Student: The target is a helix-turn-helix transcriptional regulator from Streptomyces: MGLAERRRAVGYSQETLAHLLGVDRTTVGRWESGRVFPQPPQRRGLANALGLSLDELDCLPLGSRRPLGARPRNPRHRESPTR

The starting antibody Fv, numbered sequentially along each chain, is: VH: QVQLQQSDAELVKPGASVKISCKASGYNFTYYAMHWAKQKPEQGLEWIGYIFPSRGKTKYNEKFKGKATLTADKSSSTAYMQLNSLTSEDSAVYFCKRQPPGHWGQGTTLTVSS VL: DIQMTQSPASLSVSVGETVTITCRASENDGYFVAWYQQKQGKSPQLLVYAVSLLADGVPSRFSGSGSGTQYSLKINSLQSEDFGSYYCQHRDDGYLTFGGGTRLEIK

Predicted structure:
């Protein structure tokens, strides 16, 4: 369901995915726990590595739970490109 | 074990429509895009489009817009491709494939003849 | 948008030889290239994904490499079961593009 499950299903260790994306392994761990979001340049590579479009990546849960009191993102304000 | 079982070969007349199915098993159907590809005899693979079953999101190769319509039934873990206004140019083997990492169905042969 | 130019279109070789098949991408953008083998009358089977990662159960005589716009599949010490067609595939933002294919025949 979440990012870690998807990564394992594709066949990557955290280390392999980090290498493919040019980030540190602990950064992948932080993405998977939901503590840090991938930066814009990293999102396209992450989506492609996972076999997702950018829109589909945005809908993928990152981590199991958000911290209590975390400011919600505005999920309804996600633009789709016009064709 | 991931398995994609496609519907049987079809023989149809020009102008008709056909709906090819791809039943998935061995994984969570809603978490993976289902792609479709066309292969004419002695020719290469041509990507048609995909559907992401969880939200029904689709993307198409521009060449196939209006020709192909992709749908999915989450309750039966089955993806469908409908091909409309068939001509002899649509005679081919059609494959479904899960992405990632690229598991393929066995193919469905479509023959359009008068 | 992205074109994948695959070469050669066909190749006639003997068992035991080393074969290299190439794909050239028309643009340099985020290289998730896969390679598939397709035997006559069968569906394609994944050999390599993410440029150089072997799929489960694929013999180590297969290897993928590449960077920029150039990608290769190499088969060391060709075996009789390796004859068939080979395709590269590029993936970006959900869109797929296949190379034109390479038919590998026994000499």
């Amino acid at each position: 369901m979440g990012l870690a499950e998807r990564r394992r299903a594709v066949g990557y260790s955290q280390e392999t995915l980090a290498h493919l994306l040019g980030v540190d392994r602990t950064t992948v761990g932080r993405w998977e726990s939901g503590r840090v979001f991938p930066q814009p340049p990293q999102r396209r590579g992450l989506a492609n590595a996972l076999g997702l479009s950018l829109d589909e990546l945005d809908c993928l849960p990152l981590g199991s739970r958000r911290p209590l009191g975390a400011r919600p993102r505005n999920p309804r304000h996600r633009e789709s490109p016009t064709r | 074990q991931v398995q994609l079982q496609q519907s049987d070969a079809e023989l149809v007349k020009p102008g008709a429509s056909v709906k090819i199915s791809c039943k998935a098993s061995g994984y969570n159907f809603t978490y993976y895009a289902m792609h479709w590809a066309k292969q004419k005899p002695e020719q290469g693979l041509e990507w048609i489009g995909y559907i992401f079953p969880s939200r029904g999101k689709t993307k198409y190769n521009e060449k196939f817009k209006g020709k192909a319509t992709l749908t999915a039934d989450k309750s039966s873990s089955t993806a469908y491709m409908q091909l409309n206004s068939l001509t002899s140019e649509d005679s081919a083997v059609y494959f479904c494939k899960r992405q990632p990492p690229g598991h393929w169905g066995q193919g469905t042969t479509l023959t359009v003849s008068s | 948008d992205i074109q994948m130019t695959q070469s050669p279109a066909s190749l006639s070789v003997s068992v035991g030889e080393t074969v290299t098949i190439t794909c050239r991408a028309s643009e340099n953008d985020g290289y998730f290239v896969a390679w598939y083998q397709q035997k006559q009358g069968k569906s394609p089977q994944l050999l390599v994904y993410a440029v150089s990662l072997l799929a489960d159960g694929v013999p180590s005589r297969f290897s993928g490499s590449g960077s920029g716009t150039q990608y290769s599949l190499k088969i060391n010490s060709l075996q009789s079961e390796d004859f068939g067609s080979y395709y590269c595939q590029h993936r970006d933002d959900g869109y797929l593009t296949f190379g034109g294919g390479t038919r590998l025949e026994i000499k």

Tutor: Every structure and outcome here is predicted, and none comes from measurement.

Student: What does heavy-chain N28D do in the first trial?

Tutor: The predicted effect is neutral. Neither side chain holds a contact with the target from this CDR-H1 position. The starting design remains the template, the best design so far, on which each trial builds.

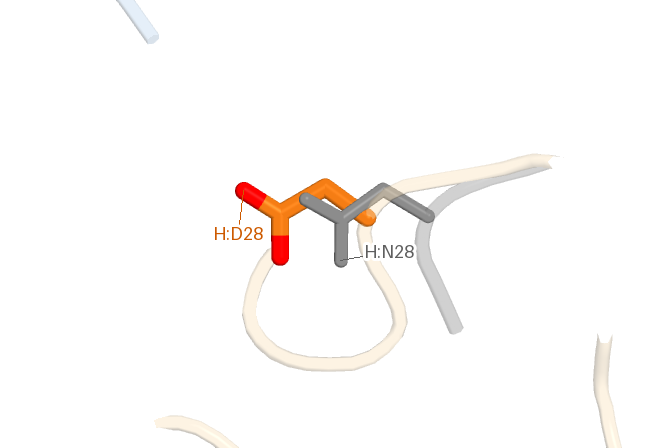
Heavy-chain N28D is shown with the old side chain gray and the new one orange; target residues, blue in close-ups, are too distant to appear. Throughout, dashed lines are the polar contacts of just the one model drawn; a bond that most other predictions lack is treated as absent in the text.

Student: And heavy-chain T30A?

Tutor: The modelled interface is about as good as before, so the template stays. Neither threonine nor alanine engages the target here.

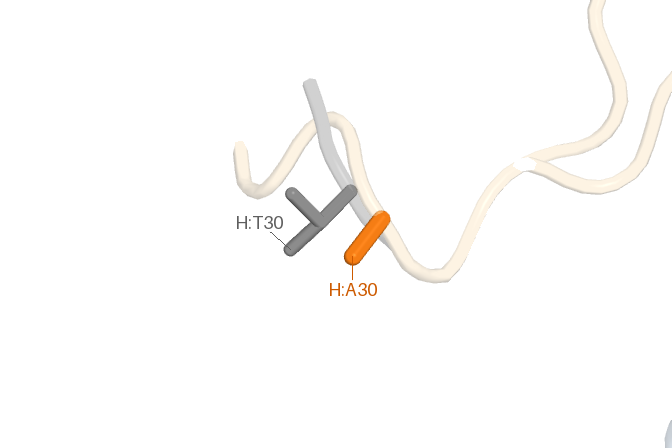
Heavy-chain T30A has no target residue near enough to draw.

Student: What about heavy-chain Y32F?

Tutor: The modelled interface improves, and the change is kept. In CDR-H1, tyrosine rests against target R6, whereas phenylalanine also reaches M1 and A9. Dropping the hydroxyl probably suits these nonpolar neighbours.

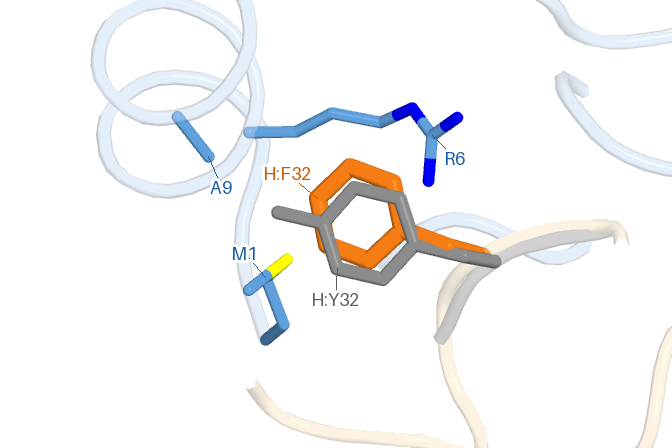
Heavy-chain Y32F appears with target M1, R6 and A9.

Student: Next door, what comes of heavy-chain A33Q?

Tutor: Its predicted effect is positive, so it joins the template. Alanine has no lasting contact, but glutamine hydrogen-bonds to the target's G51 backbone and to E56, against which it also packs. Its longer, polar side chain seems to reach partners that alanine cannot.

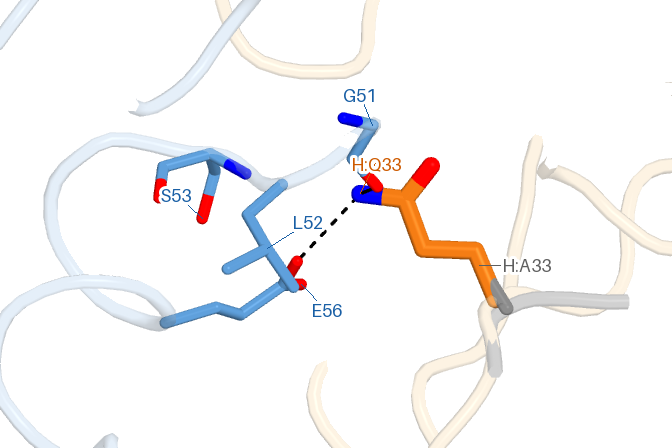
Heavy-chain A33Q is drawn beside target G51, L52, S53 and E56.

Student: How does heavy-chain Y50G fare with light-chain Y49H and D92F?

Tutor: The modelled interface deteriorates sharply, and none is kept. Glycine gives up tyrosine's hydrogen bond and packing with target E56. Histidine, in the framework, still meets target Y12 but loses a bond to the G11 backbone. Phenylalanine merely leans on target R44, where aspartate forms a salt bridge and also bonds to N48. The pose shifts too, and no single change can be blamed.

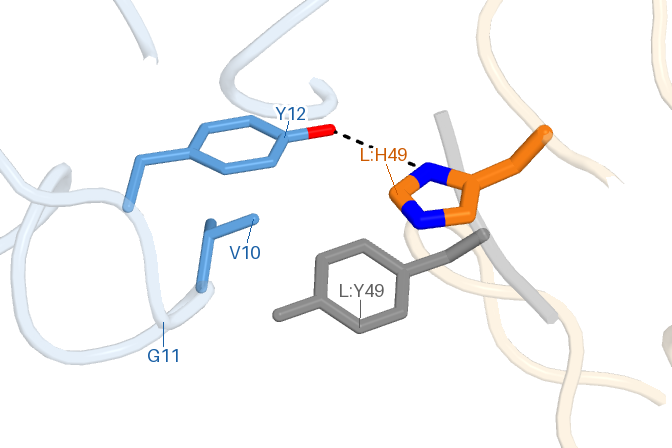
Light-chain Y49H is shown with target V10, G11 and Y12.

Student: What about heavy-chain K57W and P100L with light-chain Y31F?

Tutor: The predicted effect is positive, and all three enter the template. Tryptophan trades a salt bridge to target D55 for packing across D55, E56 and C59. Leucine, in CDR-H3, retains proline's contacts with target V10, L50 and G51, while phenylalanine gains one with L20. Broader nonpolar contact may help, but the credit is shared.

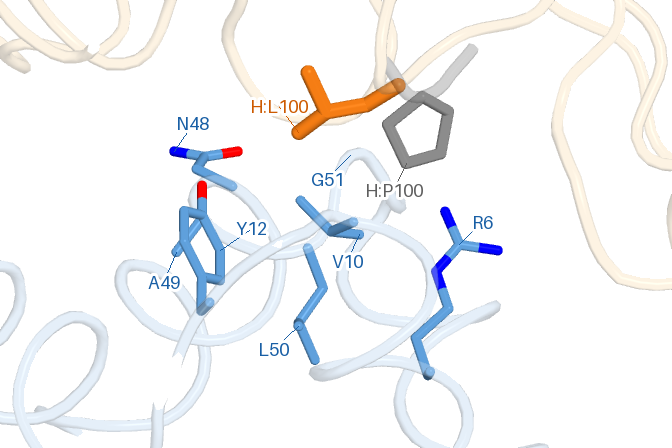
Heavy-chain P100L sits among target residues including V10, L50 and G51.

Student: And light-chain D92L alone?

Tutor: The modelled interface deteriorates, so aspartate stays. Leucine loses this CDR-L3 position's salt bridge to target R44 and hydrogen bond to N48, making no stable contact in return. That polar patch apparently favors a carboxylate over a hydrophobic group.

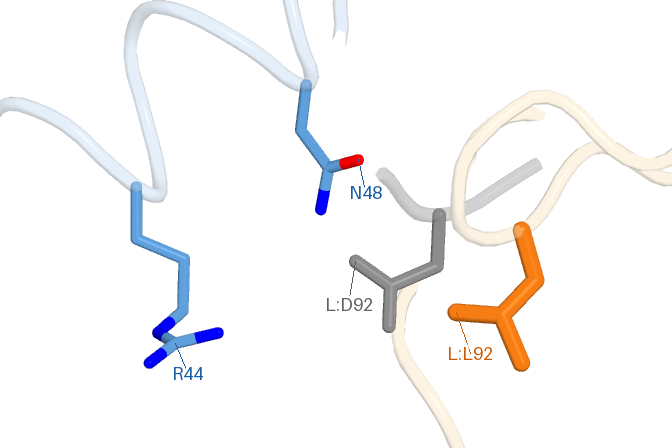
Light-chain D92L appears beside target R44 and N48.

Student: What follows from heavy-chain F52Y and L100G with light-chain F31L?

Tutor: A negative predicted effect, leaving the template unchanged. Tyrosine gains a hydrogen bond to target R6 but leaves L52. Glycine gives up the packing on target V10, L50 and G51, and the light-chain leucine only grazes target L20. Lost nonpolar contact plausibly outweighs the gains.

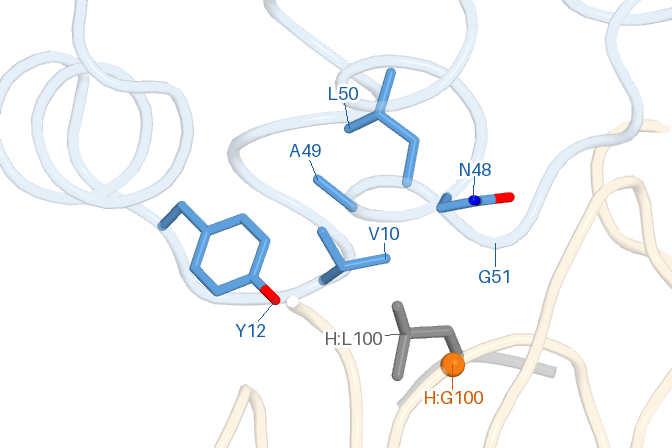
Heavy-chain L100G is drawn with target residues including V10, L50 and G51.

Student: How about light-chain F32T, D93R and G94M?

Tutor: The predicted effect is strongly negative, and the set is dropped. In the template, phenylalanine lies against target N48 and A49, aspartate bonds to N48 and the L54 backbone, and glycine skims L52 and S53. The variant cannot be placed reliably, so which loss matters is unclear.

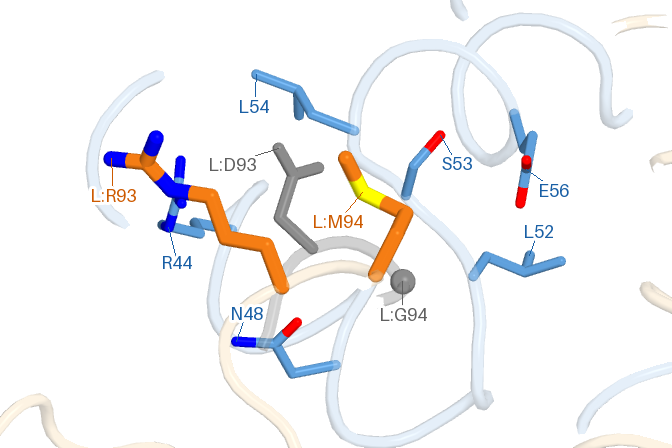
Light-chain D93R and G94M are laid onto the template's pose near target N48, L52, S53 and L54.

Student: What happens with light-chain F32W, A55G and R91H?

Tutor: The modelled interface improves, making this the template. In CDR-L1, tryptophan keeps target N48 and A49 and adds L20, L21 and G45. Histidine retains arginine's bond to the target's N48 backbone and packs there, but loses the bond to A49. Light-chain position 55 stays out of contact. The larger ring is a plausible contributor, though no trial isolates it.

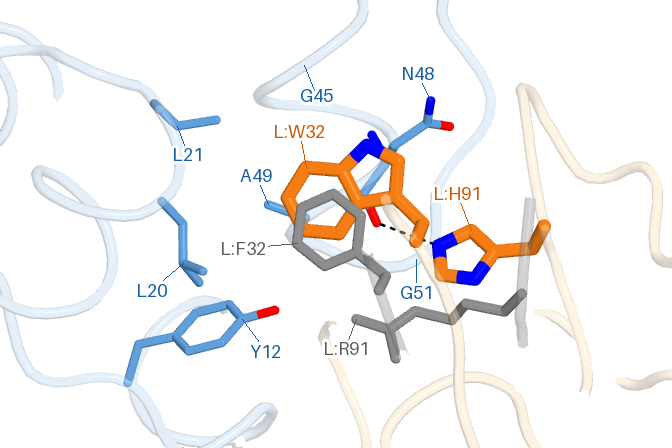
Light-chain F32W and R91H appear with target residues including L20, L21, G45, N48 and A49.

Student: And heavy-chain K59R?

Tutor: The predicted effect is negligible, so lysine stays. It only brushes target S53, and arginine does little more, brushing D55 as well.

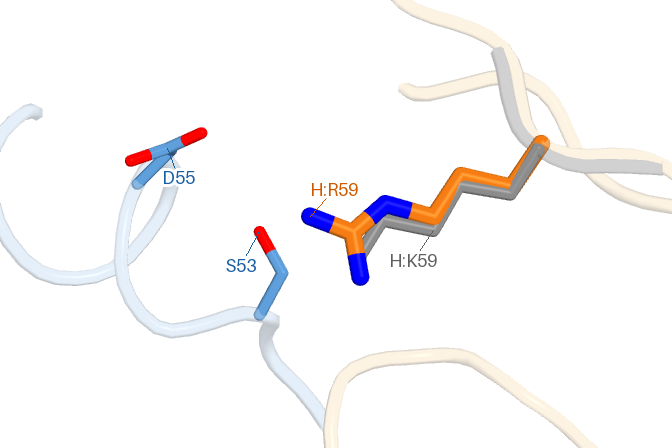
Heavy-chain K59R is shown near target S53 and D55.

Student: What does heavy-chain W57G do?

Tutor: The modelled interface holds level, and the template stands. Glycine loses all of tryptophan's packing on target D55, E56 and C59, so the contacts don't explain this result. That CDR-H2 packing may be dispensable.

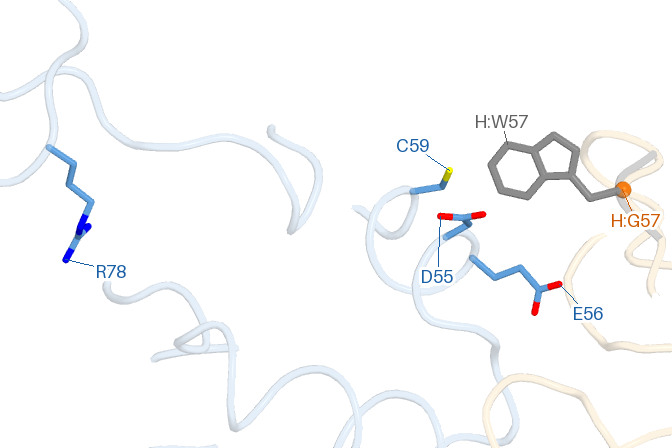
Heavy-chain W57G is drawn with target D55, E56, C59 and R78.

Student: And light-chain F31M?

Tutor: The predicted effect is neutral, and phenylalanine stays. Its ring rests on target L20, which methionine scarcely reaches, suggesting that this contact matters little in the present template.

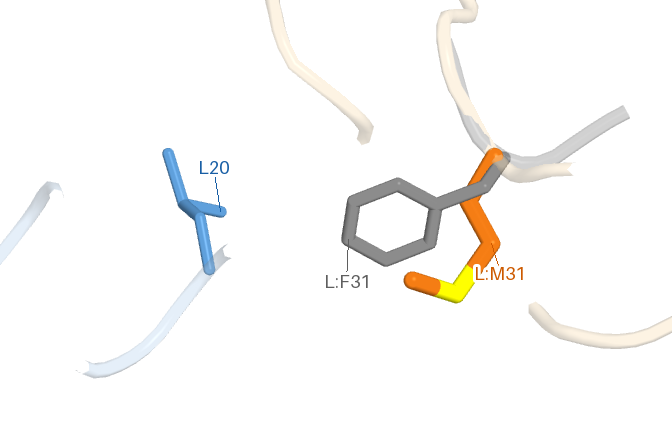
Light-chain F31M appears beside target L20.

Student: What about heavy-chain Q33F?

Tutor: The modelled interface deteriorates greatly, so glutamine remains. Phenylalanine cannot reproduce its hydrogen bonds to target G51 and E56, and may crowd the site. That is only an inference, since the variant has no dependable pose.

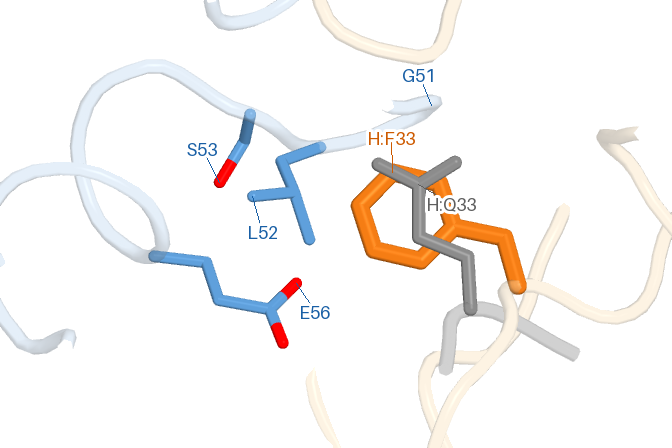
Heavy-chain Q33F is shown with target G51, L52, S53 and E56.

Student: How do heavy-chain Q33V, Y50N and P101L fare together?

Tutor: Their predicted effect is heavily negative, and none is carried forward. Valine loses both of glutamine's hydrogen bonds, asparagine loses tyrosine's hold on target E56, and leucine meets target V10 as proline does. Removing two partners of E56 at once is a likely cause.

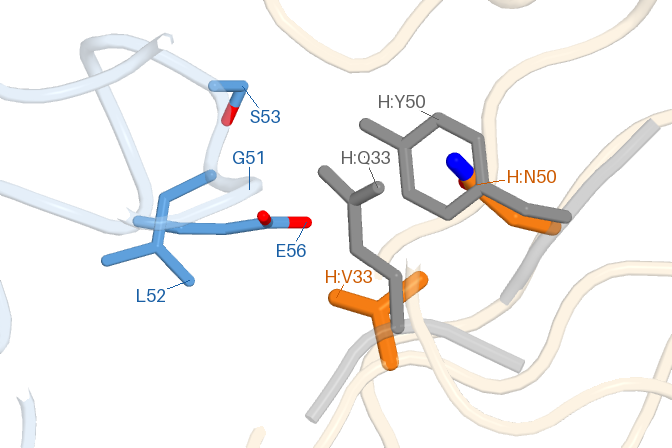
Heavy-chain Q33V and Y50N appear with target G51, L52, S53 and E56.

Student: And the reversal, heavy-chain W57K?

Tutor: The modelled interface neither improves nor deteriorates appreciably, so tryptophan stays. Lysine replaces the broad packing with a salt bridge to target D55. As glycine also serves, this position seems tolerant.

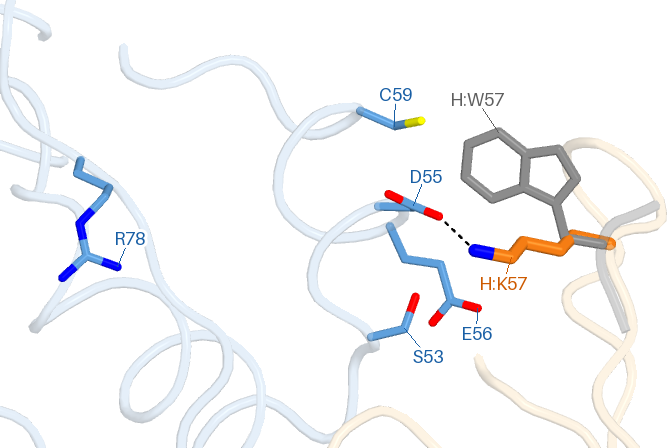
Heavy-chain W57K is drawn near target residues including D55, E56 and C59.

Student: What of heavy-chain F52L and L100I with light-chain Y49V?

Tutor: Together their predicted effect is neutral, and the template is unchanged. The new leucine keeps target E56 but loses L52 and C59, while isoleucine preserves packing on V10 and G51. Valine loses a bond to the target's V10 backbone and hardly meets Y12. The contacts leave unclear why these losses cost so little.

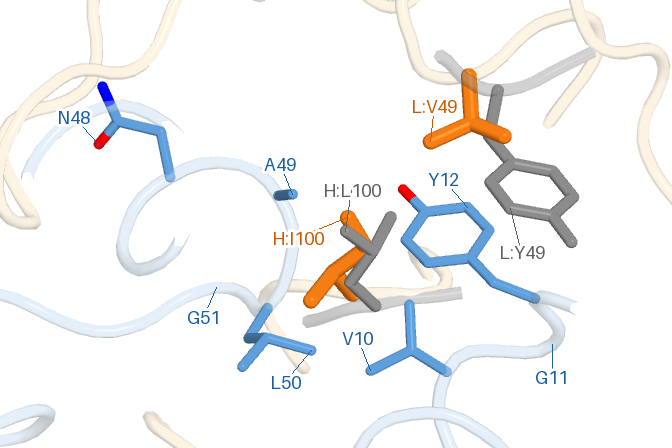
Heavy-chain L100I and light-chain Y49V appear with target residues including V10, Y12 and G51.

Student: And heavy-chain F52H with light-chain H91R and D93N?

Tutor: The modelled interface deteriorates, so these are discarded. The heavy-chain histidine keeps target E56 but loses L52 and C59. Arginine still bonds to the target's N48 backbone without packing there, and asparagine keeps aspartate's contacts. Leucine at heavy-chain 52 loses the same contacts in a neutral trial, so altered polarity or charge may matter, but the cause is unresolved.

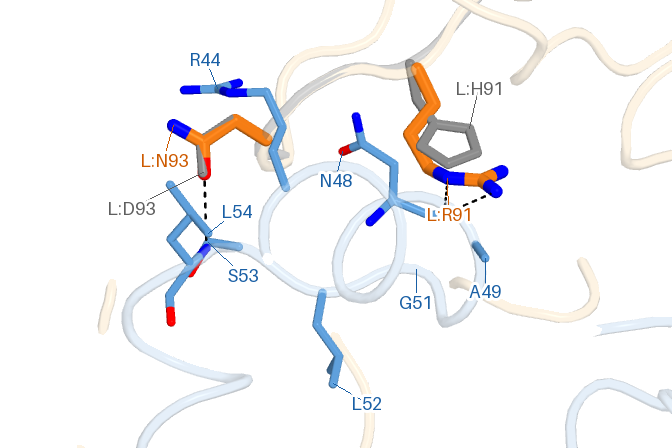
Light-chain D93N and H91R are shown with target residues including N48, S53 and L54.

Student: Which design is best overall?

Tutor: The template carrying heavy-chain Y32F, A33Q, K57W and P100L with light-chain Y31F, F32W, A55G and R91H. Its modelled interface is confidently predicted and greatly improves on the start: VH: QVQLQQSDAELVKPGASVKISCKASGYNFTYFQMHWAKQKPEQGLEWIGYIFPSRGWTKYNEKFKGKATLTADKSSSTAYMQLNSLTSEDSAVYFCKRQLPGHWGQGTTLTVSS VL: DIQMTQSPASLSVSVGETVTITCRASENDGFWVAWYQQKQGKSPQLLVYAVSLLGDGVPSRFSGSGSGTQYSLKINSLQSEDFGSYYCQHHDDGYLTFGGGTRLEIK

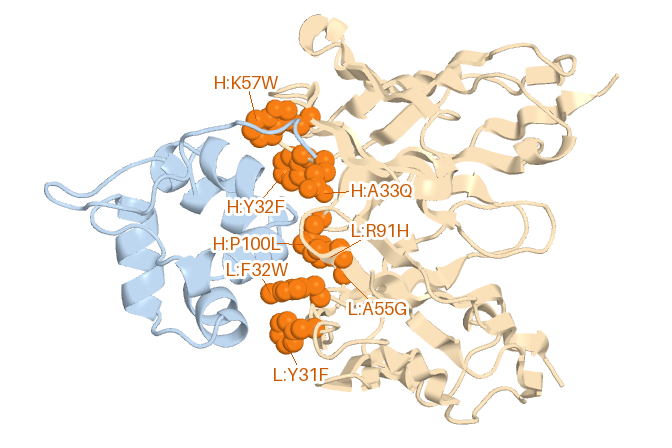
The whole final complex shows the target in pale blue and the binder in pale orange, with side chains that differ from the start as orange spheres.

Student: So what does this target want from a binder?

Tutor: The predictions favor two polar anchors, each supported by single changes: glutamine at heavy-chain 33 for target G51 and E56, and aspartate at light-chain 92 for target R44 and N48. Phenylalanine at heavy-chain 32, against target M1 and R6, also helps on its own.

Less certainly, combined changes favor tyrosine at heavy-chain 50 for target E56, leucine or isoleucine at heavy-chain 100 for target V10, and light-chain W32 and H91 around target N48. Heavy-chain 28, 30, 57 and 59 tolerate the substitutions tried.

The predictions argue against hydrophobic replacements at either anchor, and against combinations that shrink heavy-chain 50, heavy-chain 100 or light-chain 32.